# Antibody substitutions against a HigA family antidote protein

The target is a HigA family addiction module antidote protein from Synechococcales.

Target sequence: MKTPELRDPATPGEGLDEEFLKPLGISAYKLCSETGLGQTQVGEIIKGRRRIADETDAALCKYLGLSRAYWRRMQISYDQRKKARKLRAIEDNIIPCAGPNLRKTKHELVGC

Starting antibody Fv, with each chain numbered sequentially: VH: EVQLLESGGGLVQPGGSLRLSCAASGFTSSVLAASWVRQAPGKGLEWVSAIDITFDETYYADSVKGRFTISRDNSKNTLYLQMNSLRAEDTAVYYCAKLGRLKEYWGQGTLVTVSS VL: DIQMTQSPSSLSASVGDRVTITCRASQSVNIYLNWYQQKPGKAPKLLIYAASRLRSGVPSRFSGSGSGTDFTLTISSLQPEDFATYYCQQSGITPSSTFGQGTKVEIK

Predicted complex (target, then binder):
């Protein structure tokens, strides 16, 4: 029922499948064959059940011609947007260090 | 079906401002990036601005840097282009486009005329 | 920004001719290059994406090839409806998706 919208975050697996594999005609089998990634691993990533480790990111980035860490950055963005309300609630319960407790060292402000 | 609908174009004096809107609907997968492309009368296509929705990063052509701002409204499925300090050379049809790496959808365009 | 240079800027050809348009990127864009067709007064239409993949509904006389920096659009047998301006566009590593200057194809 729900259609994707500009505000909806993509999982890394949705991004991989919908924006690269499907348009390029790359099957999960071909991806695994040419990258050495496991078929179960790739299937779980596409379904959003598995996070992308650095080794997997490197393989996918090389294979698809993307800058290193592309998939890891996408994962971080997804996680934070999914938890946006929870993260705001955490922040709302924390008072930042006040000004008198901030002291300049030669390179940075030090508080608390 | 995918639909992109631009609005907000019109006639404006040099130095003026306009805000363009692009309403998006019908996508079957998440949109990772979106952009504005313009075409001056009788001229070619010029990329103007893009937003990487995944990383929440914005990009601008040198010709518009500092004057134009791309944004989106997370509560509405809408992309915006705020155009300030408009010049005659900004006169063009402005298209909203989903300029992902491989799937492209374009609106029909909205005309912006900057003239005294 | 990655500069995209098309060649030729214009050409004239007869119905049935083979037409070739080239596009060069100032740095590698891998396979992430699109070709568009635009007729006067109309929005551009995507013909080819990922350098060589034909969009659904586009006639098979259109084909694309290349990777890296050098790309080619070919129309194997030019038809009257192919009178248009053609643009390449890089959709490479960043969303800054620059276009070539265009190639106008005129039918003799």
């Amino acid at each position: 029922m729900k259609t994707p919208e500009l505000r909806d975050p993509a999982t890394p697996g949705e991004g991989l499948d919908e924006e690269f594999l499907k348009p390029l005609g790359i099957s999960a089998y071909k991806l695994c064959s040419e990258t050495g990634l496991g078929q179960t691993q790739v299937g779980e990533i596409i379904k959003g059940r598995r996070r992308i480790a650095d080794e997997t990111d490197a393989a996918l980035c090389k294979y698809l011609g993307l800058s290193r860490a592309y998939w890891r950055r996408m994962q971080i963005s997804y996680d934070q947007r999914k938890k946006a309300r929870k993260l705001r609630a955490i922040e709302d319960n924390i008072i930042p260090c006040a000004g008198p407790n901030l002291r300049k060292t030669k390179h940075e402000l030090v508080g608390c | 079906e995918v639909q992109l609908l631009e609005s907000g174009g019109g006639l404006v004096q040099p130095g003026g401002s306009l805000r363009l809107s692009c309403a998006a609907s019908g996508f079957t997968s998440s949109v990772l990036a979106a952009s504005w492309v313009r075409q001056a009368p009788g001229k070619g296509l010029e990329w103007v601005s893009a937003i990487d929705i995944t990383f929440d990063e914005t990009y601008y052509a040198d010709s518009v840097k500092g004057r134009f701002t791309i944004s989106r409204d997370n509560s509405k499925n809408t992309l915006y282009l705020q155009m300030n300090s408009l010049r005659a050379e900004d006169t063009a049809v402005y298209y909203c486009a989903k300029l992902g790496r491989l799937k492209e959808y374009w609106g029909q365009g909205t005309l912006v005329t900057v003239s005294s | 920004d990655i500069q995209m240079t098309q060649s030729p800027s214009s050409l004239s050809a007869s119905v049935g001719d083979r037409v070739t348009i080239t596009c060069r990127a100032s740095q590698s864009v891998n396979i992430y290059l699109n070709w568009y067709q635009q007729k006067p007064g109309k929005a551009p239409k995507l013909l080819i994406y990922a350098a060589s993949r034909l969009r659904s509904g586009v006639p098979s006389r259109f084909s694309g090839s290349g990777s890296g920096t050098d790309f080619t659009l070919t129309i194997s047998s030019l038809q009257p409806e192919d009178f248009a301006t053609y643009y390449c566009q890089q959709s490479g590593i960043t969303p800054s998706s620059t276009f070539g200057q265009g190639t106008k194809v005129e039918i003799k």

All structures and binding effects here come from computation, not from measurement.

## Heavy F55L and R101N

Q: What happens when leucine replaces a ring in CDR-H2 and asparagine replaces an arginine in CDR-H3?

A: The pair is predicted to impair binding severely, so the starting antibody remains the working design. There, heavy F55 packs against target Y70, R73 and M74, and heavy R101 against target F20 and L66. Smaller side chains may cover these surfaces poorly, but the mutant has no reliable pose, and this comparison cannot divide the blame.

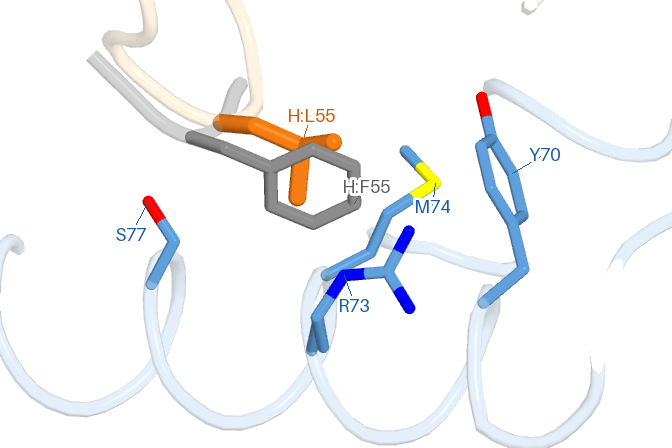
Heavy F55L beside target Y70, R73, M74 and S77, with the old side chain gray, the new one orange and target residues blue. Throughout, dashed lines are the polar contacts of just the one model drawn; the description keeps to bonds found in a majority of the models.

## Heavy I53T and R101K

Q: How does a polar threonine in CDR-H2 fare alongside a lysine in CDR-H3?

A: The calculation disfavors this mutant. Heavy I53 has no consistent target contact, while heavy R101 rests on target F20 and L66. Lysine keeps the charge but lacks arginine's flat guanidinium group, which may matter for packing. The pose is uncertain, and either substitution could be responsible.

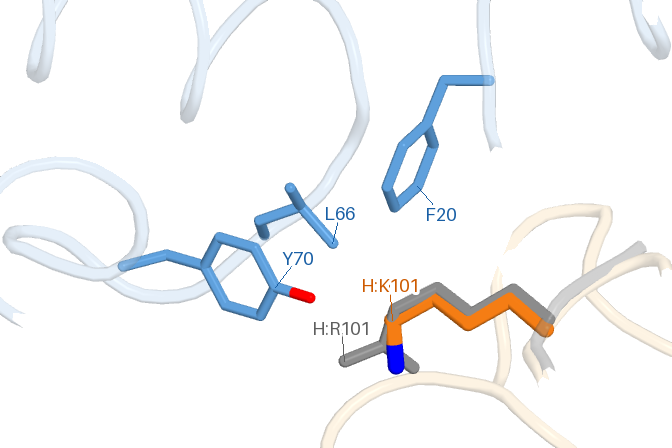
Heavy R101K with target F20, L66 and Y70.

## Heavy F55L

Q: What does leucine at heavy 55 do on its own?

A: It is predicted to be damaging. No dependable pose emerges, but phenylalanine's broad face plausibly fits the helical patch of target Y70, R73 and M74 better than a branched side chain can. The penalty is smaller than with heavy R101N included, suggesting that asparagine adds a cost in this background.

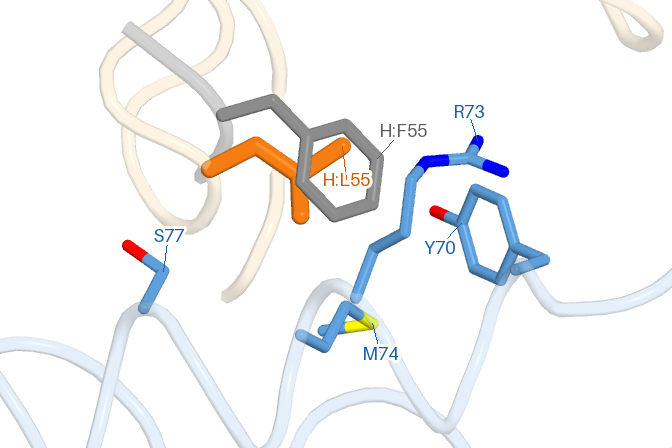
Heavy F55L with target Y70, R73, M74 and S77.

## Light R53K

Q: Does it matter which basic residue occupies this CDR-L2 position?

A: Lysine is predicted to be tolerated, with no clear gain, and the working design keeps arginine. Light R53 hydrogen-bonds to the backbone of target P23 and L24 and packs against L24. Lysine gives up only the P23 bond, so that bond appears dispensable.

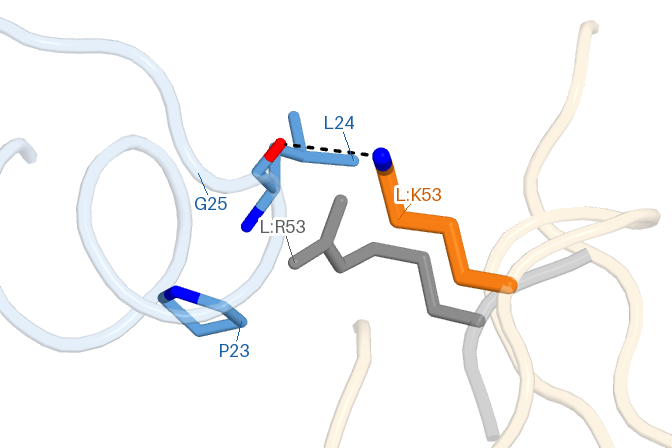
Light R53K with target P23, L24 and G25.

## Light N30R and R53Y

Q: What follows when CDR-L1 gains an arginine and CDR-L2 trades one for tyrosine?

A: Binding is predicted to be greatly impaired. In the working design, light N30 only grazes target G65, while light R53 reaches the backbone of target P23 and L24. A rigid tyrosine might miss those carbonyls, or the new arginine might crowd the interface. The mutant cannot be placed reliably, and neither substitution is isolated.

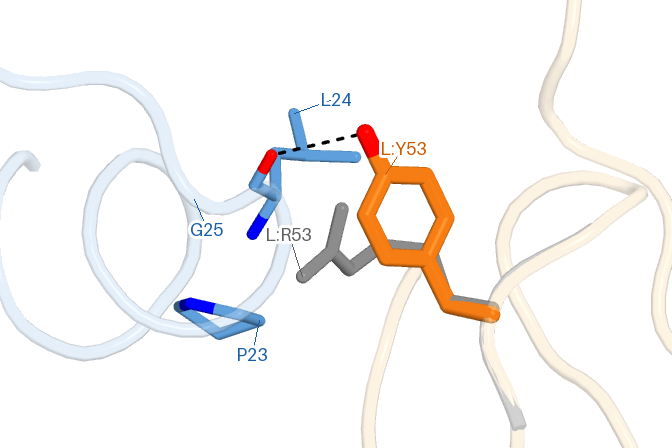
Light R53Y with target P23, L24 and G25.

## Light Y49W

Q: How does tryptophan compare with tyrosine at this framework position?

A: Tryptophan is disfavored by the calculation. Light Y49 packs against target P23 and hydrogen-bonds to its backbone. Tryptophan is bulkier and holds its donor elsewhere, so it may struggle to do both, although the model offers no trustworthy pose to check.

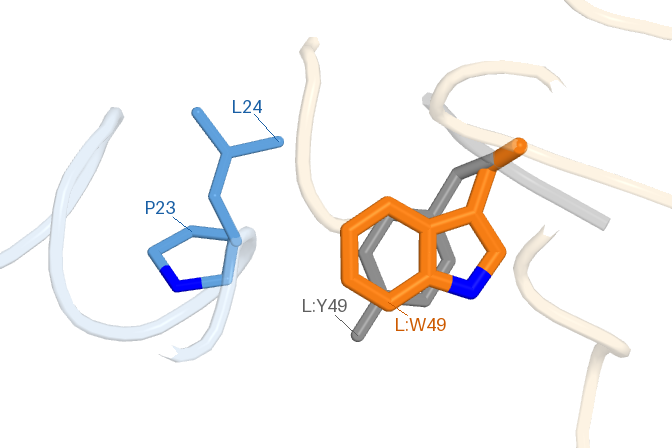
Light Y49W with target P23 and L24.

## Light Y32F

Q: What is the effect of removing this CDR-L1 tyrosine's hydroxyl?

A: This small change is predicted to be highly damaging. Light Y32 packs against target F20 and L64 and hydrogen-bonds to the L64 backbone. Phenylalanine keeps the ring but cannot make that bond. Though the mutant's pose is unresolved, the result points to the hydroxyl as an anchor.

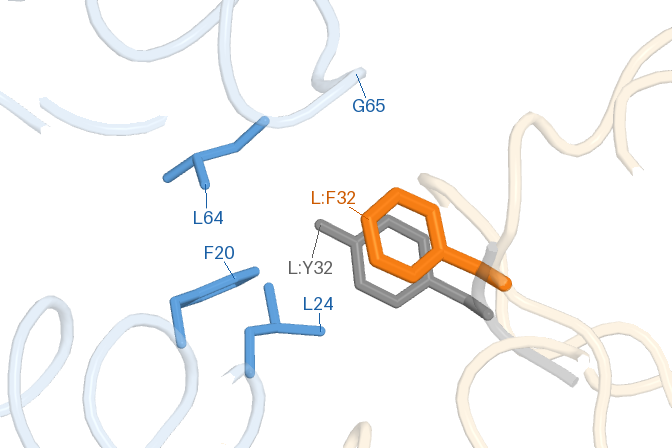
Light Y32F with target F20, L24, L64 and G65.

## Heavy S30N

Q: What does a larger polar side chain do here in CDR-H1?

A: It is predicted to be tolerated without benefit, and serine stays. Heavy S30 brushes target A10, E14 and E19, whereas asparagine brushes target R7, D8, A10 and R81. Exchanging one set of glancing contacts for another apparently matters little.

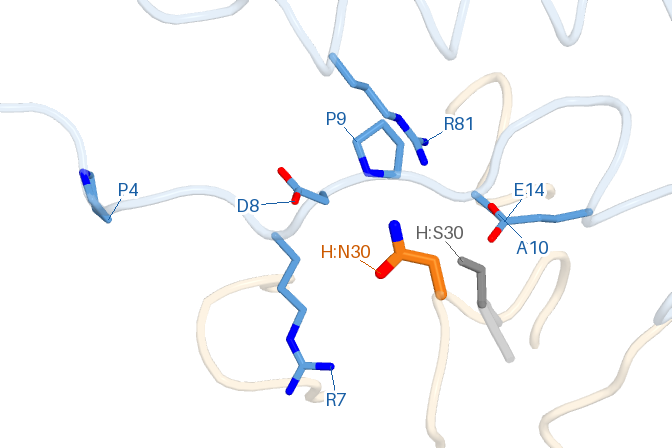
Heavy S30N with nearby target residues, including R7, D8, A10, E14 and R81.

## Heavy T28D

Q: How does CDR-H1 respond to a negative charge at heavy 28?

A: Aspartate is predicted to impair binding. Heavy T28 makes no lasting target contact and the mutant's placement is unclear, so contacts do not explain the result. Repulsion from target E18 and E19, which this loop touches, is one possibility.

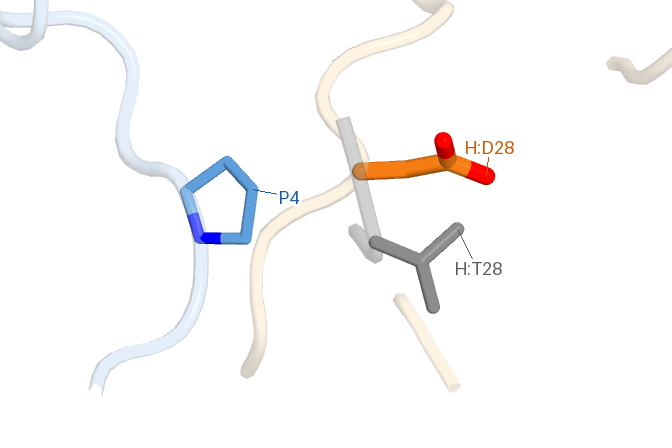
Heavy T28D near target P4, with the mutant overlaid on the working design's pose.

## Light A50L

Q: What comes of enlarging this CDR-L2 alanine to leucine?

A: The calculation disfavors it. Light A50 only just reaches target L24. Leucine could in principle add hydrophobic contact, but the mutant yields no convincing pose. There may be too little room between light Y49, light R53 and the target.

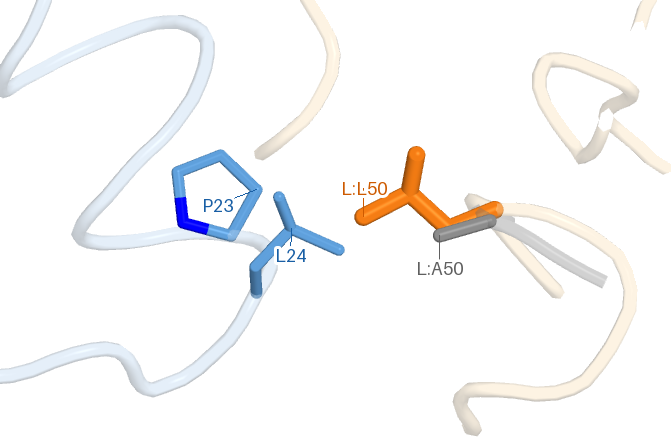
Light A50L with target P23 and L24.

## Light Y32H

Q: How does histidine, a smaller polar ring, perform at light 32?

A: Histidine is predicted to impair binding sharply. It can donate a hydrogen bond, but probably cannot reach the target L64 backbone as tyrosine does, and it offers less hydrophobic surface to target F20 and L64. This remains an inference, as no firm pose is found.

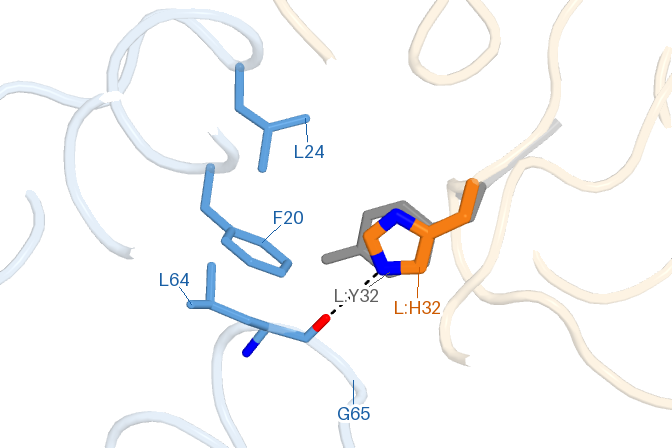
Light Y32H with target F20, L24, L64 and G65.

## Heavy I53F

Q: What does an aromatic ring do at this CDR-H2 position?

A: The substitution is predicted to be tolerated, with no real advantage, and is not kept. Where isoleucine has no regular partner, phenylalanine packs against target L6, R7 and D8. Heavy S30 and L32 also gain packing with target P9, and heavy V31 forms a backbone-to-backbone hydrogen bond with target R7. More contact need not mean better predicted binding, perhaps because holding this N-terminal stretch in place has its own cost.

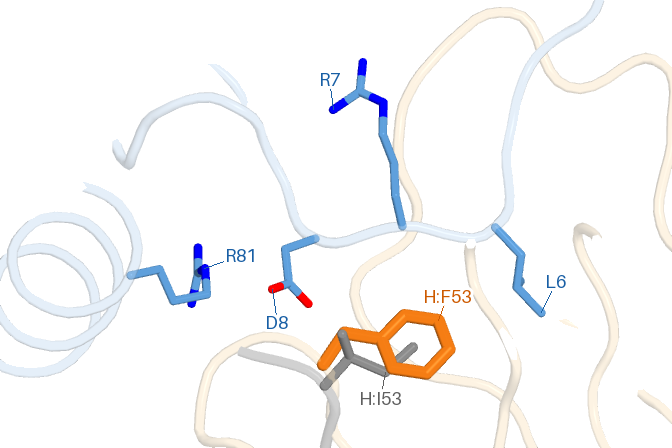
Heavy I53F with target L6, R7, D8 and R81.

## Light Y32L

Q: What if light 32 carries an aliphatic side chain?

A: Leucine is strongly disfavored by the calculation and gives no credible pose. It is hydrophobic, but has neither a ring for target F20 nor a donor for the target L64 backbone. Phenylalanine, histidine and leucine all lack tyrosine's far-reaching hydroxyl, the simplest explanation for their shared outcome.

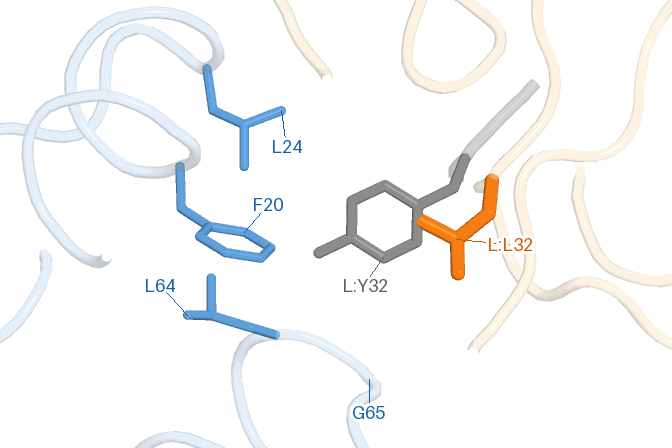
Light Y32L overlaid on the working design's pose, with target F20, L24, L64 and G65.

## Heavy I53L

Q: Does moving the side-chain branch at heavy 53 make a difference?

A: Leucine is predicted to leave binding essentially unchanged, so isoleucine stays. The backbone of heavy L53 gains a hydrogen bond to target R81, but the side chain finds no steady partner. Together with the phenylalanine result, this suggests that the position accepts various hydrophobic shapes.

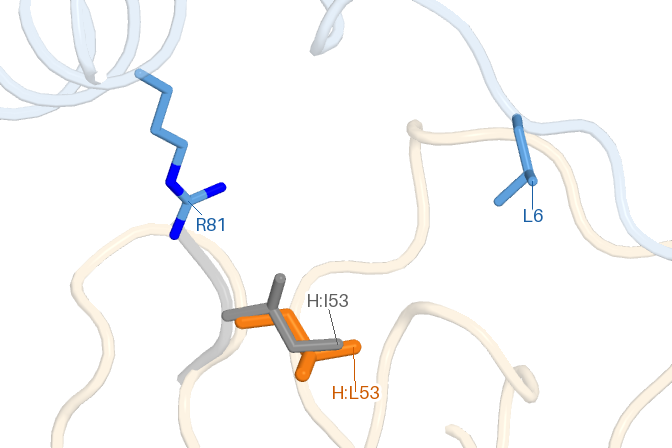
Heavy I53L with target L6 and R81.

## Heavy L32T and light A50L

Q: What happens when a CDR-H1 leucine shrinks while a CDR-L2 alanine grows?

A: The combination is predicted to be very damaging, more so than light A50L alone. Heavy L32 packs against target E19, and the shorter threonine may lose that contact, adding to any crowding near target L24. The pose is unreliable, and heavy L32T is not tested by itself.

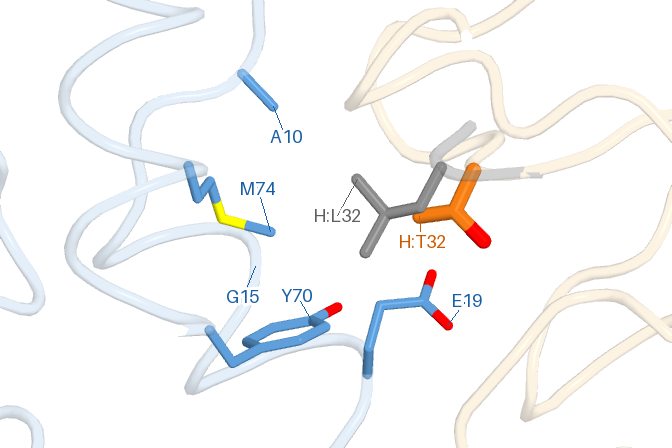
Heavy L32T with target A10, G15, E19, Y70 and M74.

## Heavy G100K

Q: What results from replacing a CDR-H3 glycine with lysine?

A: Lysine is predicted to improve binding greatly, and this mutant becomes the working design. Glycine scarcely touches target E19, whereas heavy K100 packs against it and forms a salt bridge. A long, positive side chain suits this acidic part of the helix.

The pose also shifts. Heavy R101 leaves target F20, packs against target P23 and forms a salt bridge with target E18, while light I93 takes up contact with F20. The gain probably reflects both the new charge pairing and this rearrangement.

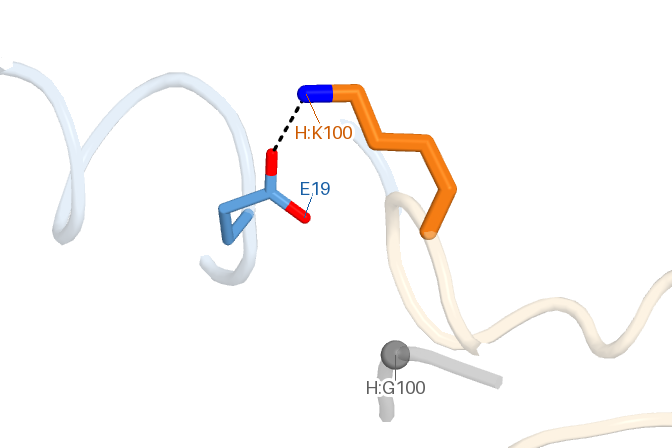
Heavy G100K with target E19.

## Heavy T54V and R101N

Q: With heavy K100 in place, how do valine in CDR-H2 and asparagine in CDR-H3 fare?

A: The pair is predicted to be advantageous, and both substitutions enter the working design. Like threonine, heavy V54 packs against target M74 and bonds through its backbone to target S77, though a backbone bond to target R81 disappears. Swapping a hydroxyl for a methyl may suit the nonpolar methionine.

Heavy N101 trades arginine's salt bridge with target E18 for a hydrogen bond to the E18 backbone. It keeps its own backbone bond to target E19 and its packing against target P23. Light Y32 also gains contact with target L66.

Neither substitution can be credited alone. Heavy R101N appeared costly alongside heavy F55L, so its effect may depend on context, with heavy K100 now supplying the positive charge.

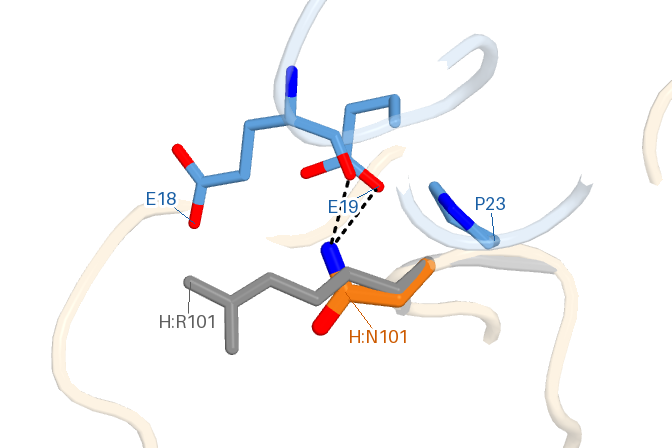
Heavy R101N with target E18, E19 and P23.

## Light R53K

Q: How does lysine at light 53 behave alongside the altered heavy chain?

A: It is again predicted to be tolerated without a gain, and arginine is retained. In this pose, both residues pack against target L24 and hydrogen-bond to its backbone, so either long, flexible donor seems adequate.

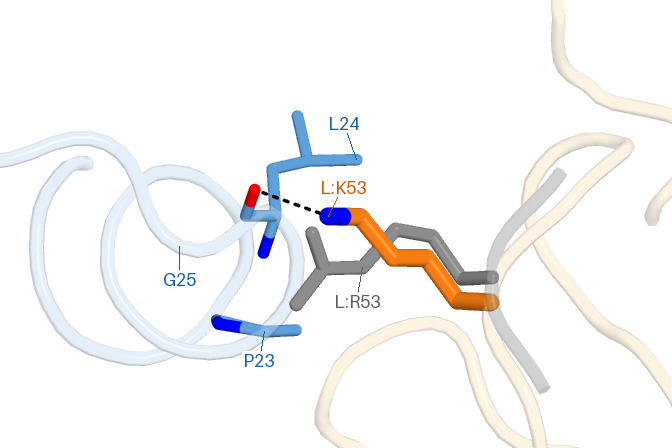
Light R53K with target P23, L24 and G25.

## The final design

The best design overall carries heavy T54V, G100K and R101N. The calculation strongly favors it over the starting antibody, with moderate confidence in the modelled interface.

Final sequences: VH: EVQLLESGGGLVQPGGSLRLSCAASGFTSSVLAASWVRQAPGKGLEWVSAIDIVFDETYYADSVKGRFTISRDNSKNTLYLQMNSLRAEDTAVYYCAKLKNLKEYWGQGTLVTVSS VL: DIQMTQSPSSLSASVGDRVTITCRASQSVNIYLNWYQQKPGKAPKLLIYAASRLRSGVPSRFSGSGSGTDFTLTISSLQPEDFATYYCQQSGITPSSTFGQGTKVEIK

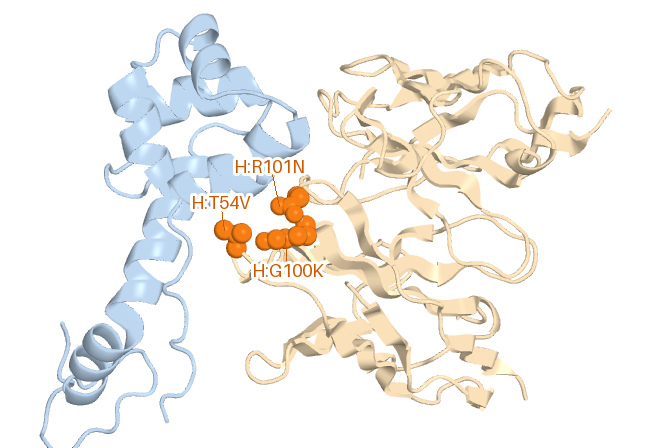
The final complex, with the target pale blue, the antibody pale orange and side chains that differ from the start as orange spheres.

## What the predictions favor against this target

At target E18 and E19, the predictions favor a long, positive side chain. Heavy K100 forms salt bridges with both in the final model, supported by hydrogen bonds from heavy S29 and N101 and packing from heavy L32.

Target F20, P23, L24, L64 and L66 call for hydrophobic cover with well-placed hydrogen bond donors. Heavy L102, light I31 and light I93 supply packing, while light Y32 provides both a ring and a hydroxyl that reaches the target L64 backbone. Arginine or lysine serves at light 53.

On the helix bearing target Y70, R73 and M74, the calculation prefers aromatic heavy F55 to leucine. Beside it, compact heavy V54 meets target M74, and heavy E57 forms a salt bridge with target R73.

The predictions argue against replacing light Y32, enlarging light Y49 or A50, and placing aspartate at heavy 28. Extra contacts from heavy 30 or 53 bring no computed advantage, whereas pairing a positive charge with target E19 accompanies the largest predicted gain.